A methionine sits midway along a helical stretch of the target, PTS sugar transporter subunit IIA from Lachnospiraceae, in a nonpolar patch bordered by charged side chains. A 63-residue minibinder is modelled against this site.

Target sequence: MNLSEIFNENAIAVDIPADSKMKALEYLTDLLYKDQAIGDESEFLKDVLIREGEGQTGIGDGIAIPHGKSGTVRKDCIAFGKLKQPVTWESVDGKPVSVIFLFAVNKTTDADNHLRMMAMVARSLADEEICRRIKEVATKEDVFAVINEITAAMGIPAVN

Starting binder: MSEEALEYLIEGLLLLKAERKGIDYSVPPDKEELAKAAKEYLKSPEFDPEAFLEFLDKLLEKV

Modelled complex:
Amino acid sequence: MNLSEIFNENAIAVDIPADSKMKALEYLTDLLYKDQAIGDESEFLKDVLIREGEGQTGIGDGIAIPHGKSGTVRKDCIAFGKLKQPVTWESVDGKPVSVIFLFAVNKTTDADNHLRMMAMVARSLADEEICRRIKEVATKEDVFAVINEITAAMGIPAVN
Amino acid sequence: MSEEALEYLIEGLLLLKAERKGIDYSVPPDKEELAKAAKEYLKSPEFDPEAFLEFLDKLLEKV
């Protein structure tokens, strides 16, 4: 599994005009729905919020990793969002969030697959240059460039 | 990402794996050391997602 296989390229957005955590989650959920990655926006969002109640998803440095483990997920994937302005978000360093990796996983997904997705994101964010670049993306193309570079750095050959 | 933020993310991974194994990871006094060890593996040039998850299992066997 590589990052290009888990990122939903149709659920990537920058300059998102959300002014709250809830609006940011709604925006990304709508992208997943329009791409048919999820079957029901309300059901998915409820499952995301259940997970939010179990612990902080803001991991620091302006980044959050909310999770929707839901029966309505059709394709396990990650939606990416960068907000126009940071928003208040329960985060370990108390800082507002502007970069969001929204995990969409089916309730029946093997737990090791979910953990693999998280490990790939963690590996990517361990690179300080990648973190800097992801916080500076201004276009969807910038996001693709970062994801492709991460994939190449992991030694996964480009596929035509 | 700061070292502390990355360690927090890794602790989340360890908690999820421990839960599946029936281990109460929230109690172990050395969980920061486990997160640091996992972080060093995560950063290695030979990182592989499957091998990393097996490494986490080995760390948890000592809990």

Every structure and binding outcome here is computed, so each is a plausible estimate and none is a measurement. Each trial alters the incumbent, the best design so far. Mutated residues are always the binder's, and the partners they touch are the target's.

## Trial 1

Leu9 rests on Ala122, Gly12 has no steady partner, and Leu42 meets Ala122 and Arg123. Do Leu9Phe, Gly12Gln and Leu42Ile enhance affinity over the starting binder?

Yes, predicted affinity is enhanced, and the variant becomes the incumbent. Phe9 reaches Ile59, Ile65, Met118, Val121 and Ala122, Gln12 grazes Arg51 and Met118, and Ile42 keeps the leucine's contacts. The ring probably helps by filling a nonpolar pocket.

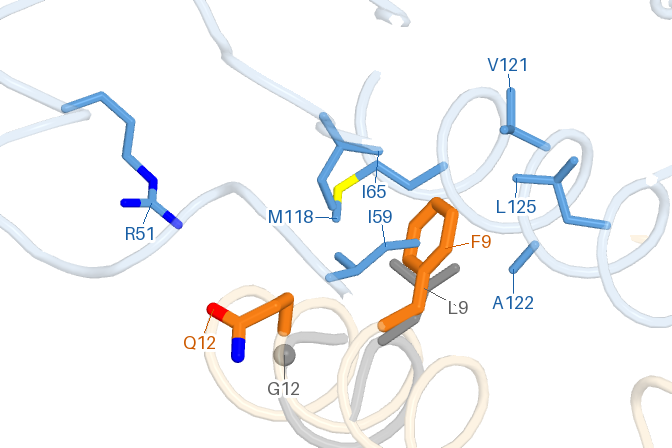
Leu9Phe and Gly12Gln near target Arg51, Ile59 and Met118, with old side chains gray, new ones orange and target residues blue. Each close-up shows one of several predicted models, with close polar atoms joined by dashes; some don't hold up in repeat predictions, and the text doesn't count them.

## Trial 2

Leu16 touches His114 and Leu115, the Ser44 backbone hydrogen-bonds to Arg123, and Glu50 pairs with Arg116. Is the Leu16Phe, Ser44Gln, Glu50Lys variant an improvement?

No, it is predicted to be on par, so the incumbent stays. Phe16 meets Arg51, His67, His114 and Met118, and Gln44 keeps the backbone bond, but Lys50 loses the salt bridge. Gain and loss may cancel.

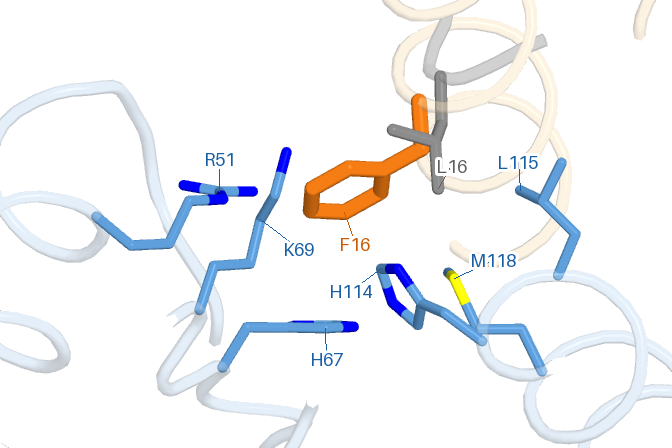
Leu16Phe beside target Arg51, His67, His114 and Met118.

## Trial 3

Leu16 lies against His114 and Leu115, while salt bridges join Lys17 to Asp112, Arg20 to Asp110 and Asp112, and Glu50 to Arg116. Is binding lost with Leu16Glu, Lys17Phe, Arg20Ser and Glu50Asp?

No, modelled binding improves, and all four carry forward. Glu16 pairs with Arg51 and Lys69, Phe17 leans on Leu115, and Asp50 holds Arg116. An acid between basic neighbours plausibly outweighs the bridges given up at positions 17 and 20.

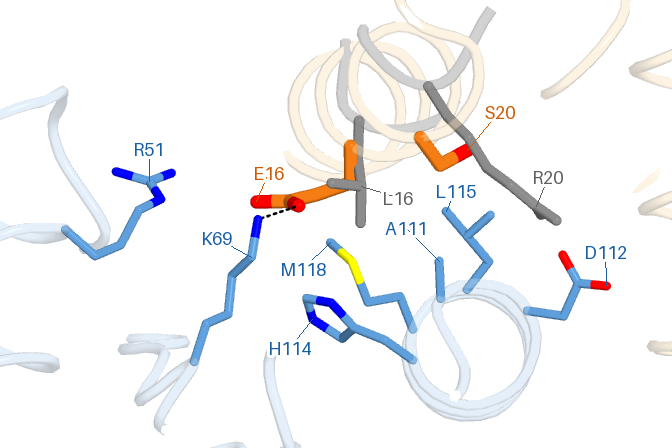
Leu16Glu and Arg20Ser with target Arg51, Lys69 and Asp112.

## Trial 4

Met1 bonds backbone to backbone with Leu125, and Glu16 pairs with Arg51 and Lys69. After Met1Arg and Glu16Lys, does the binder bind more or less avidly?

Less avidly, the prediction suggests. Arg1 only brushes Asp61, and Lys16 brings a positive charge close to Lys69. Repulsion where there was attraction is a likely cause, alongside the lost backbone bond.

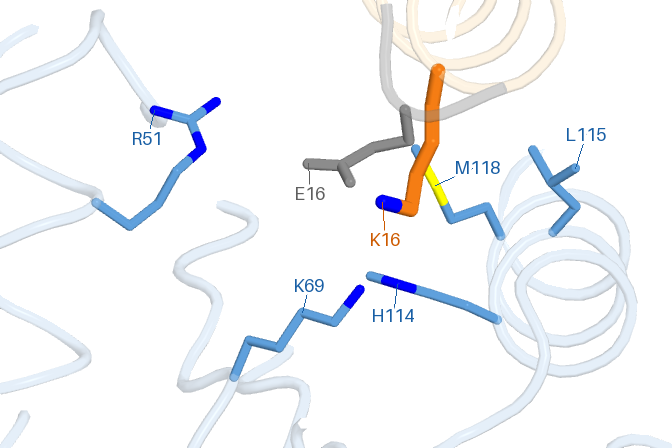
Glu16Lys beside target Arg51, Lys69 and His114.

## Trial 5

Leu6 touches Ala122 and Ala126, and Tyr8 lies on Ile59 and Val92 while bonding to the Gln56 backbone. Pro45 grazes Arg123, and Pro49 meets Arg116 and Met120. Do Leu6Trp, Tyr8Asp, Pro45Glu and Pro49Tyr make a stronger binder?

No, it is predicted to be far weaker. Trp6 finds no new partner, Glu45 has none, Tyr49 trades Met120 for Ala119, and Asp8 retains only Val92. A short acid probably covers the tyrosine's nonpolar shelf poorly.

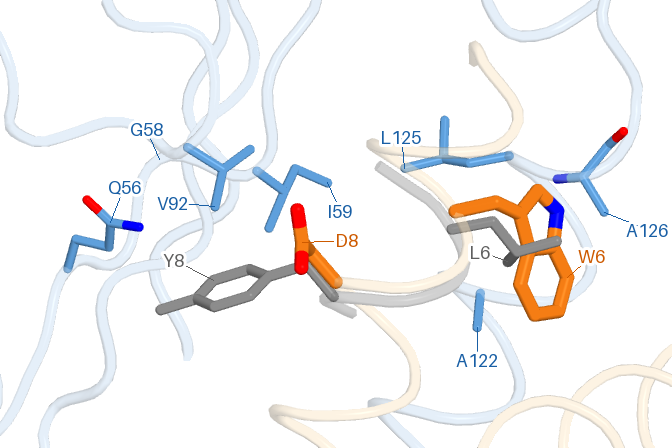
Tyr8Asp and Leu6Trp with target Gln56, Ile59, Val92 and Ala126.

## Trial 6

Met1 bonds to Leu125, Ser2 to Asp61 and Tyr8 to Gln56, while Phe9 fills its pocket. Do Met1Trp, Ser2Tyr, Tyr8Thr and Phe9Leu enhance affinity?

No, computed affinity is diminished. Trp1 reaches Asp61 and Lys135, and Tyr2 reaches Glu128 and Cys131, but the old hydrogen bonds disappear and Leu9 touches only Val121 and Ala122. Bulk at the edge apparently cannot repay those losses.

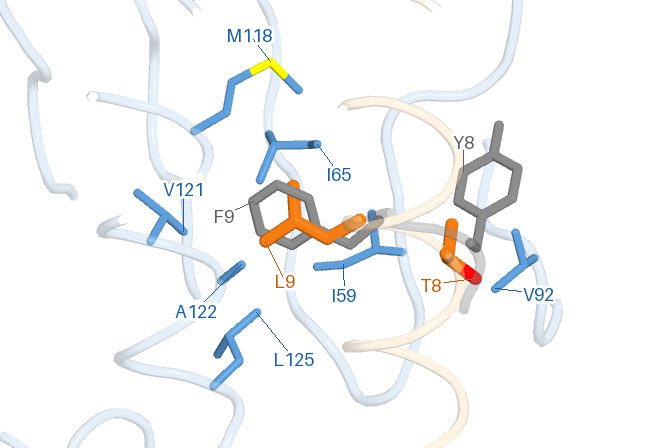
Phe9Leu and Tyr8Thr with target Ile59, Val92, Val121 and Ala122.

## Trial 7

Ser20 skims Ala111 and Leu115, Ile42 sits against Ala122 and Arg123, and Asp50 pairs with Arg116. Is the Ser20Thr, Ile42Arg, Asp50Asn variant an improvement?

No, it is a large predicted step backward. The binder cannot be placed reliably, so its contacts are unknown. Arg42 might repel Arg123, and Asn50 lacks the charge for a salt bridge.

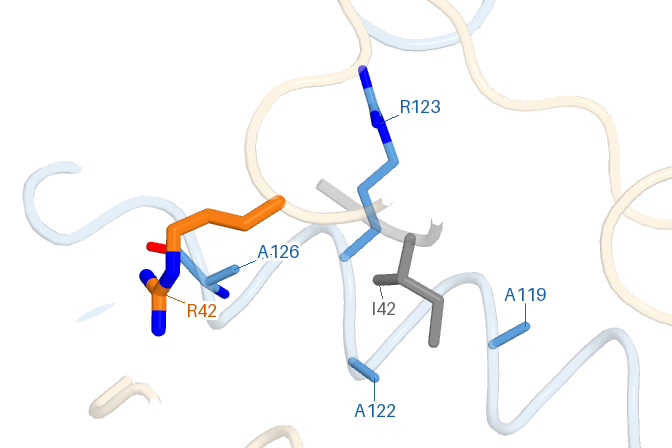
Ile42Arg, laid onto the incumbent's pose, near target Ala122 and Arg123.

## Trial 8

Leu13 touches Leu115, Met118 and Ala119, Phe17 touches Leu115, Pro28 has no steady partner, and Pro45 grazes Arg123. Is binding lost with Leu13Ile, Phe17Leu, Pro28Leu and Pro45Gly?

No, a gain is predicted, and this becomes the incumbent. Ile13 keeps Met118, Leu17 keeps Leu115, and the Gly45 backbone bonds to Arg123, perhaps because glycine frees the loop. The contacts explain little else, and Glu16 even loses its bridge to Arg51.

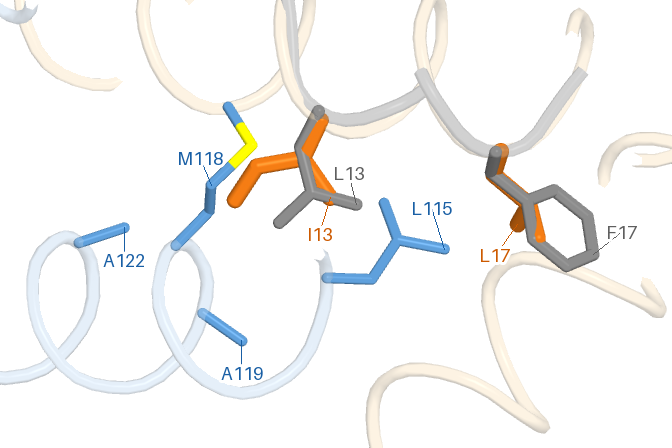
Leu13Ile and Phe17Leu against target Leu115, Met118 and Ala119.

## Trial 9

Ala5 rests on Gly60, Ile13 on Met118, and Phe47 on Ala119 and Arg123. Is the Ala5Ser, Ile13Glu, Phe47Met variant a stronger binder?

No, it is expected to be much weaker. No trustworthy arrangement of the complex emerges. A charge at position 13 facing nonpolar Met118 is one suspect, and the missing ring at 47 is another.

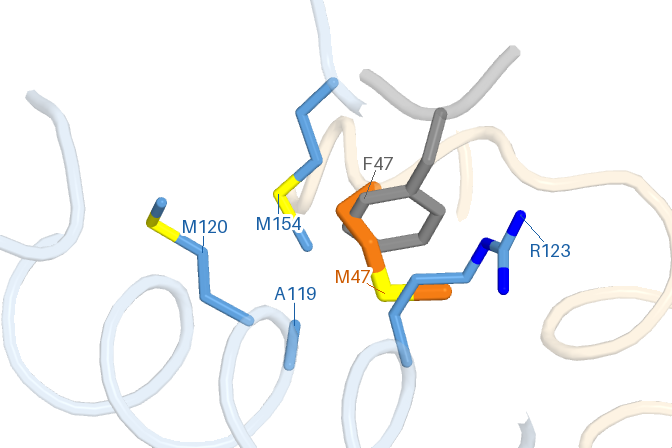
Phe47Met, laid onto the incumbent's pose, near target Ala119, Arg123 and Met154.

## Trial 10

Tyr8 bonds to Gln56, Ile13 touches Met118, Glu16 pairs with Lys69, and Leu17 touches Leu115. Do Tyr8Phe, Ile13Leu, Glu16His and Leu17Met enhance affinity?

No, predicted affinity falls. Phe8 still covers Ile59 and Val92, Met17 keeps Leu115, and Leu13 adds Leu115 and Ala119. With packing largely intact, the likelier costs are the hydroxyl's hydrogen bond and the Lys69 salt bridge.

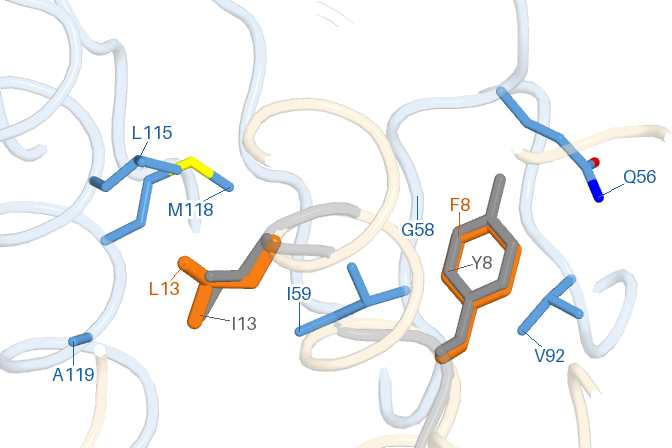
Tyr8Phe and Ile13Leu with target Gln56, Ile59, Val92 and Met118.

## Trial 11

Ser2 bonds to Asp61 and Tyr8 to Gln56. Phe47 meets Ala119 and Arg123, and Pro49 meets Arg116 and Met120. Do Ser2Asp, Tyr8Glu, Phe47Met and Pro49Leu improve on the incumbent?

No, modelled binding takes a long step backward. Asp2 sits near the like-charged Asp61, Glu8 loses the Gln56 bond, and Met47 gives up Ala119, although Leu49 reaches it. Repulsion and the loss of both rings probably add up.

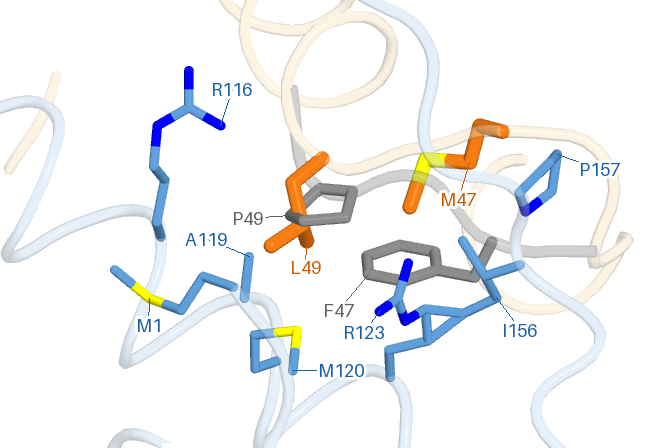
Pro49Leu and Phe47Met with target Arg116, Ala119, Met120 and Arg123.

## Trial 12

Ala5 touches Gly60, Leu6 touches Ala126, and Glu16 pairs with Lys69. After Ala5Lys, Leu6Ile and Glu16Arg, is binding more or less avid?

Less avid, by the prediction. Lys5 gains salt bridges to Asp61 and Asp93, and Ile6 adds Ala122 and Leu125. However, Arg16 forfeits Lys69 and approaches Arg51, which loses its bond to binder Gln12. The charge reversal seems to outweigh the gains.

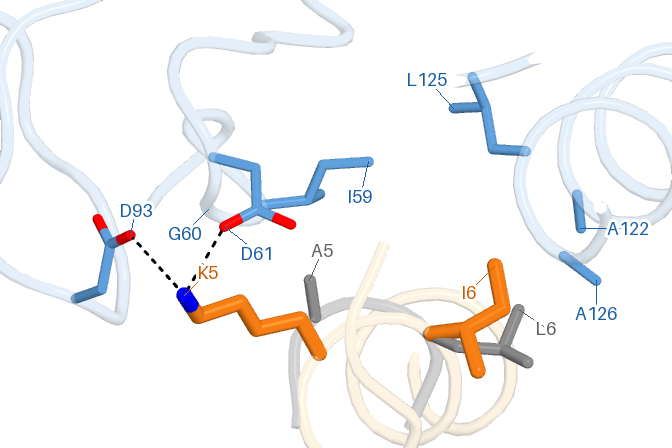
Ala5Lys and Leu6Ile with target Asp61, Asp93, Leu125 and Ala126.

## Trial 13

Tyr8 bonds to Gln56, while Ile13 lies on Met118, Leu17 on Leu115, and Phe47 on Ala119 and Arg123. Is binding lost with Tyr8His, Ile13Thr, Leu17Tyr and Phe47Lys?

Yes, predicted binding declines sharply. Tyr17 gains a hydrogen bond to Asp112, but His8 misses Gln56, Thr13 brings a hydroxyl toward Leu115 and Met118, and Lys47 shifts to Ala153 and Met154. Polar side chains probably suit the nonpolar helix face poorly.

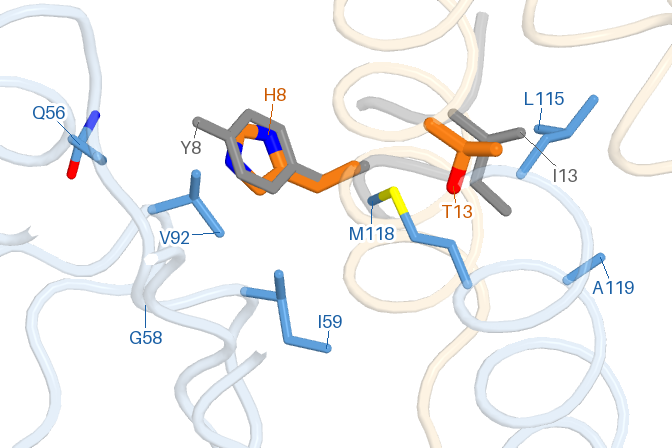
Tyr8His and Ile13Thr with target Gln56, Ile59, Leu115 and Met118.

## Trial 14

Glu16 pairs with Lys69, Gly45 bonds to Arg123, and Asp50 pairs with Arg116. After Glu16Trp, Gly45Asp and Asp50Thr, does the binder hold on more or less avidly?

Less avidly, as modelled. Trp16 lies against His67 and His114, Asp45 has no lasting partner, and Thr50 hardly reaches Arg116. The larger ring presumably cannot replace the salt bridges and the loop's hydrogen bond.

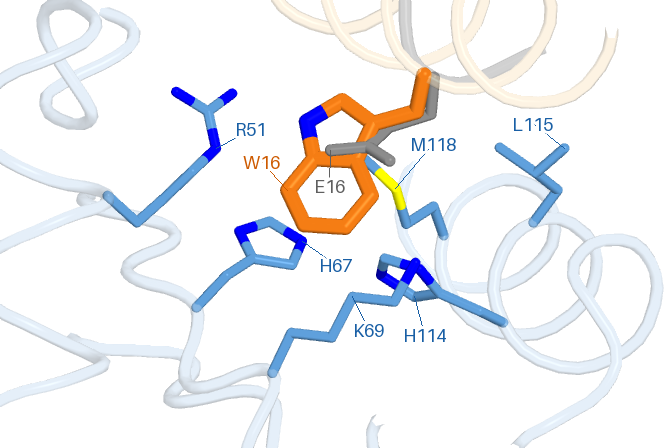
Glu16Trp beside target His67, Lys69 and His114.

## Trial 15

Leu6 touches Ala126 and Phe52 touches Ala119, while Glu16 and Asp50 pair with Lys69 and Arg116 respectively. Do Leu6Phe, Glu16Tyr, Asp50Asn and Phe52Trp make a stronger binder?

No, it is computed to be far weaker. Phe6 adds Ala122, Tyr16 hydrogen-bonds to Arg51, and Trp52 stays on Ala119, but the salt bridges vanish. Their loss probably matters, though the contacts do not explain why the drop exceeds that in trial 14.

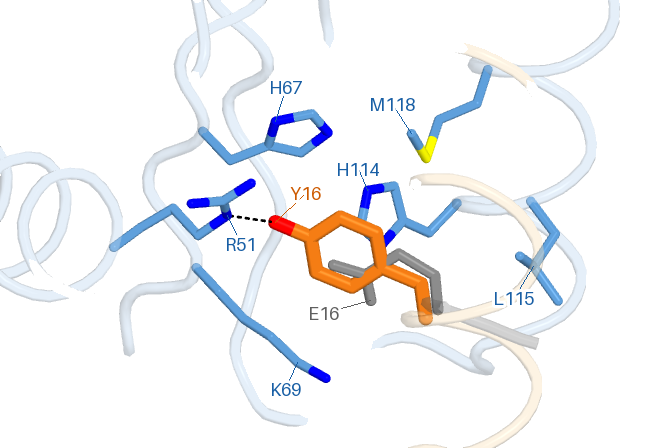
Glu16Tyr beside target Arg51, His67, Lys69 and His114.

## Trial 16

Ala5 rests on Gly60, and Lys21 has no steady partner. Do Ala5Ser and Lys21Arg enhance affinity?

Yes, predicted affinity is enhanced, and both mutations are kept. Ser5 stays on Gly60 and hydrogen-bonds to Asp61 and the Ile59 backbone, while Arg21 forms a salt bridge with Asp112. Either could supply the gain. The result also suggests that Ala5Ser is not the main trouble in trial 9.

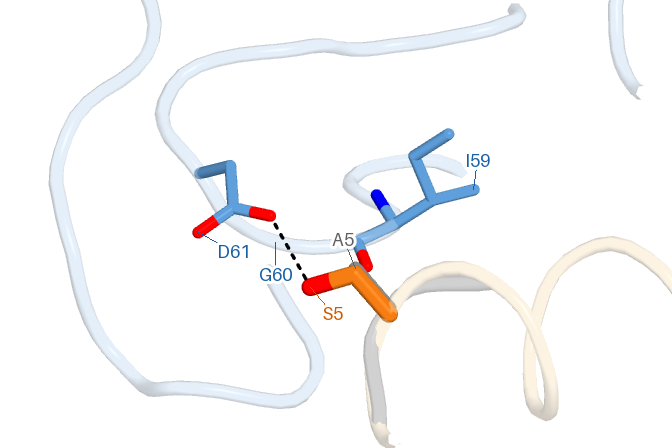
Ala5Ser beside target Ile59, Gly60 and Asp61.

## Trial 17

Ile13 touches Met118, Ser20 skims Ala111 and Leu115, Asp50 pairs with Arg116, and Phe52 touches Ala119. Is the Ile13Leu, Ser20Lys, Asp50Lys, Phe52His variant an improvement?

No, it is a major predicted setback. Leu13 packs more widely and Lys20 bridges to Asp110 and Asp112, but Lys50 leaves Arg116 and His52 moves to Arg123. Since the trial 2 variant tolerates Lys50, losing Phe52 may share the blame.

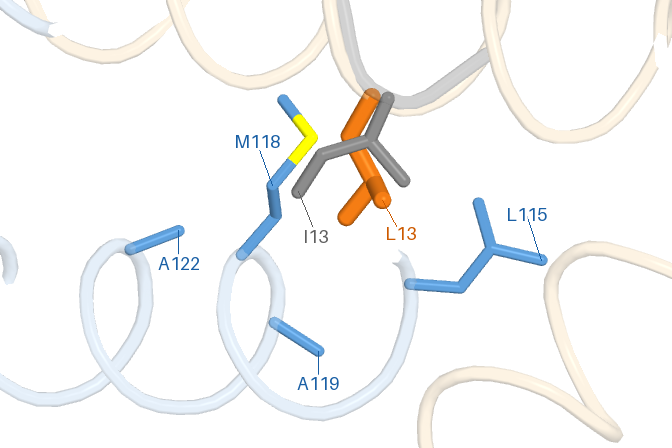
Ile13Leu against target Leu115, Met118 and Ala119.

## Trial 18

Ser2 bonds to Asp61, Glu16 to Lys69 and His114, Lys43 grazes Ala126, and Pro49 meets Arg116 and Met120. Is binding lost with Ser2Asp, Glu16Ser, Lys43Glu and Pro49Ala?

Yes, binding is predicted to decline. Asp2 puts negative charge beside Asp61, which loses its bond to binder Ser5. Ser16 merely brushes Leu115, Ala49 loses Met120, and Glu43 changes little. The disrupted polar contacts are the likeliest cause.

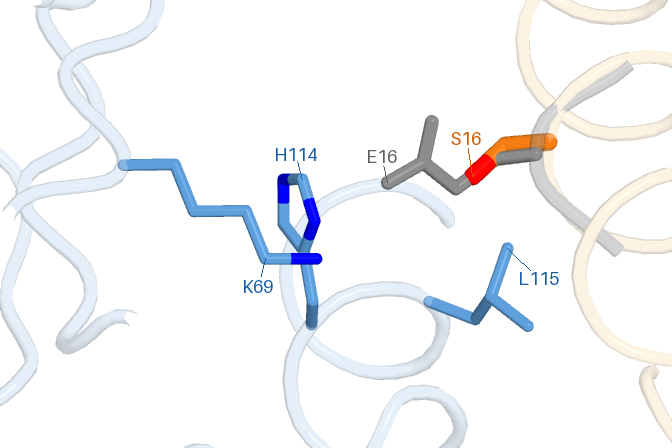
Glu16Ser beside target Lys69, His114 and Leu115.

## What does this target want from a binder?

The best design comes from trial 16 and builds on trials 1, 3 and 8. It is predicted to bind far better than the start, with a confidently modelled interface.

Final binder: MSEESLEYFIEQILLELAESRGIDYSVLPDKEELAKAAKEYIKSGEFDPDAFLEFLDKLLEKV

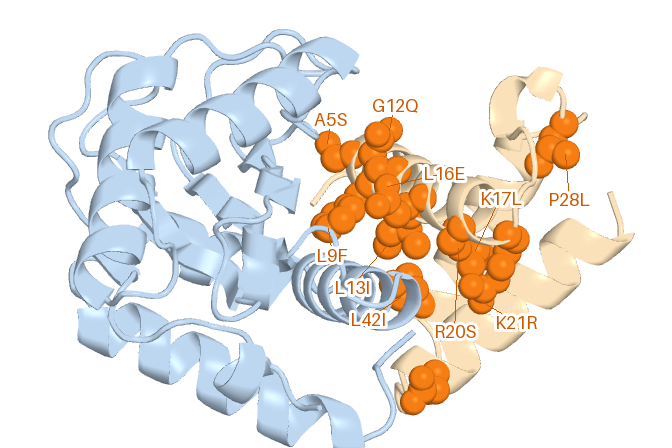
The final complex, with the target pale blue, the binder pale orange and side chains that differ from the start as orange spheres.

Mutations always come in groups here, so preferences at single positions are inferences. On the binder's first helix, the predictions favor a nonpolar centre: Phe9 in the pocket by target Ile59, Ile65 and Met118, with Ile13 on Met118 and Leu17 on Leu115. Tyr8 offers both a ring for Ile59 and Val92 and a hydroxyl for the Gln56 backbone, and every variant replacing it fares worse.

Around that centre, they favor matched polar groups: small hydrogen-bonding serines at 2 and 5 for target Asp61, Glu16 for Lys69, Arg21 for Asp112 and, less certainly, Asp50 for Arg116. Binder Ile42, Phe47, Pro49 and Phe52 cover the target helix from Arg116 to Arg123, while Gly45 contributes a backbone bond.

The predictions disfavor a positive charge at binder position 16, an acid at 2, polar residues at 13, and removal of the rings at 8, 9, 47 or 52. Extra bulk or new salt bridges elsewhere generally fail to compensate for those changes.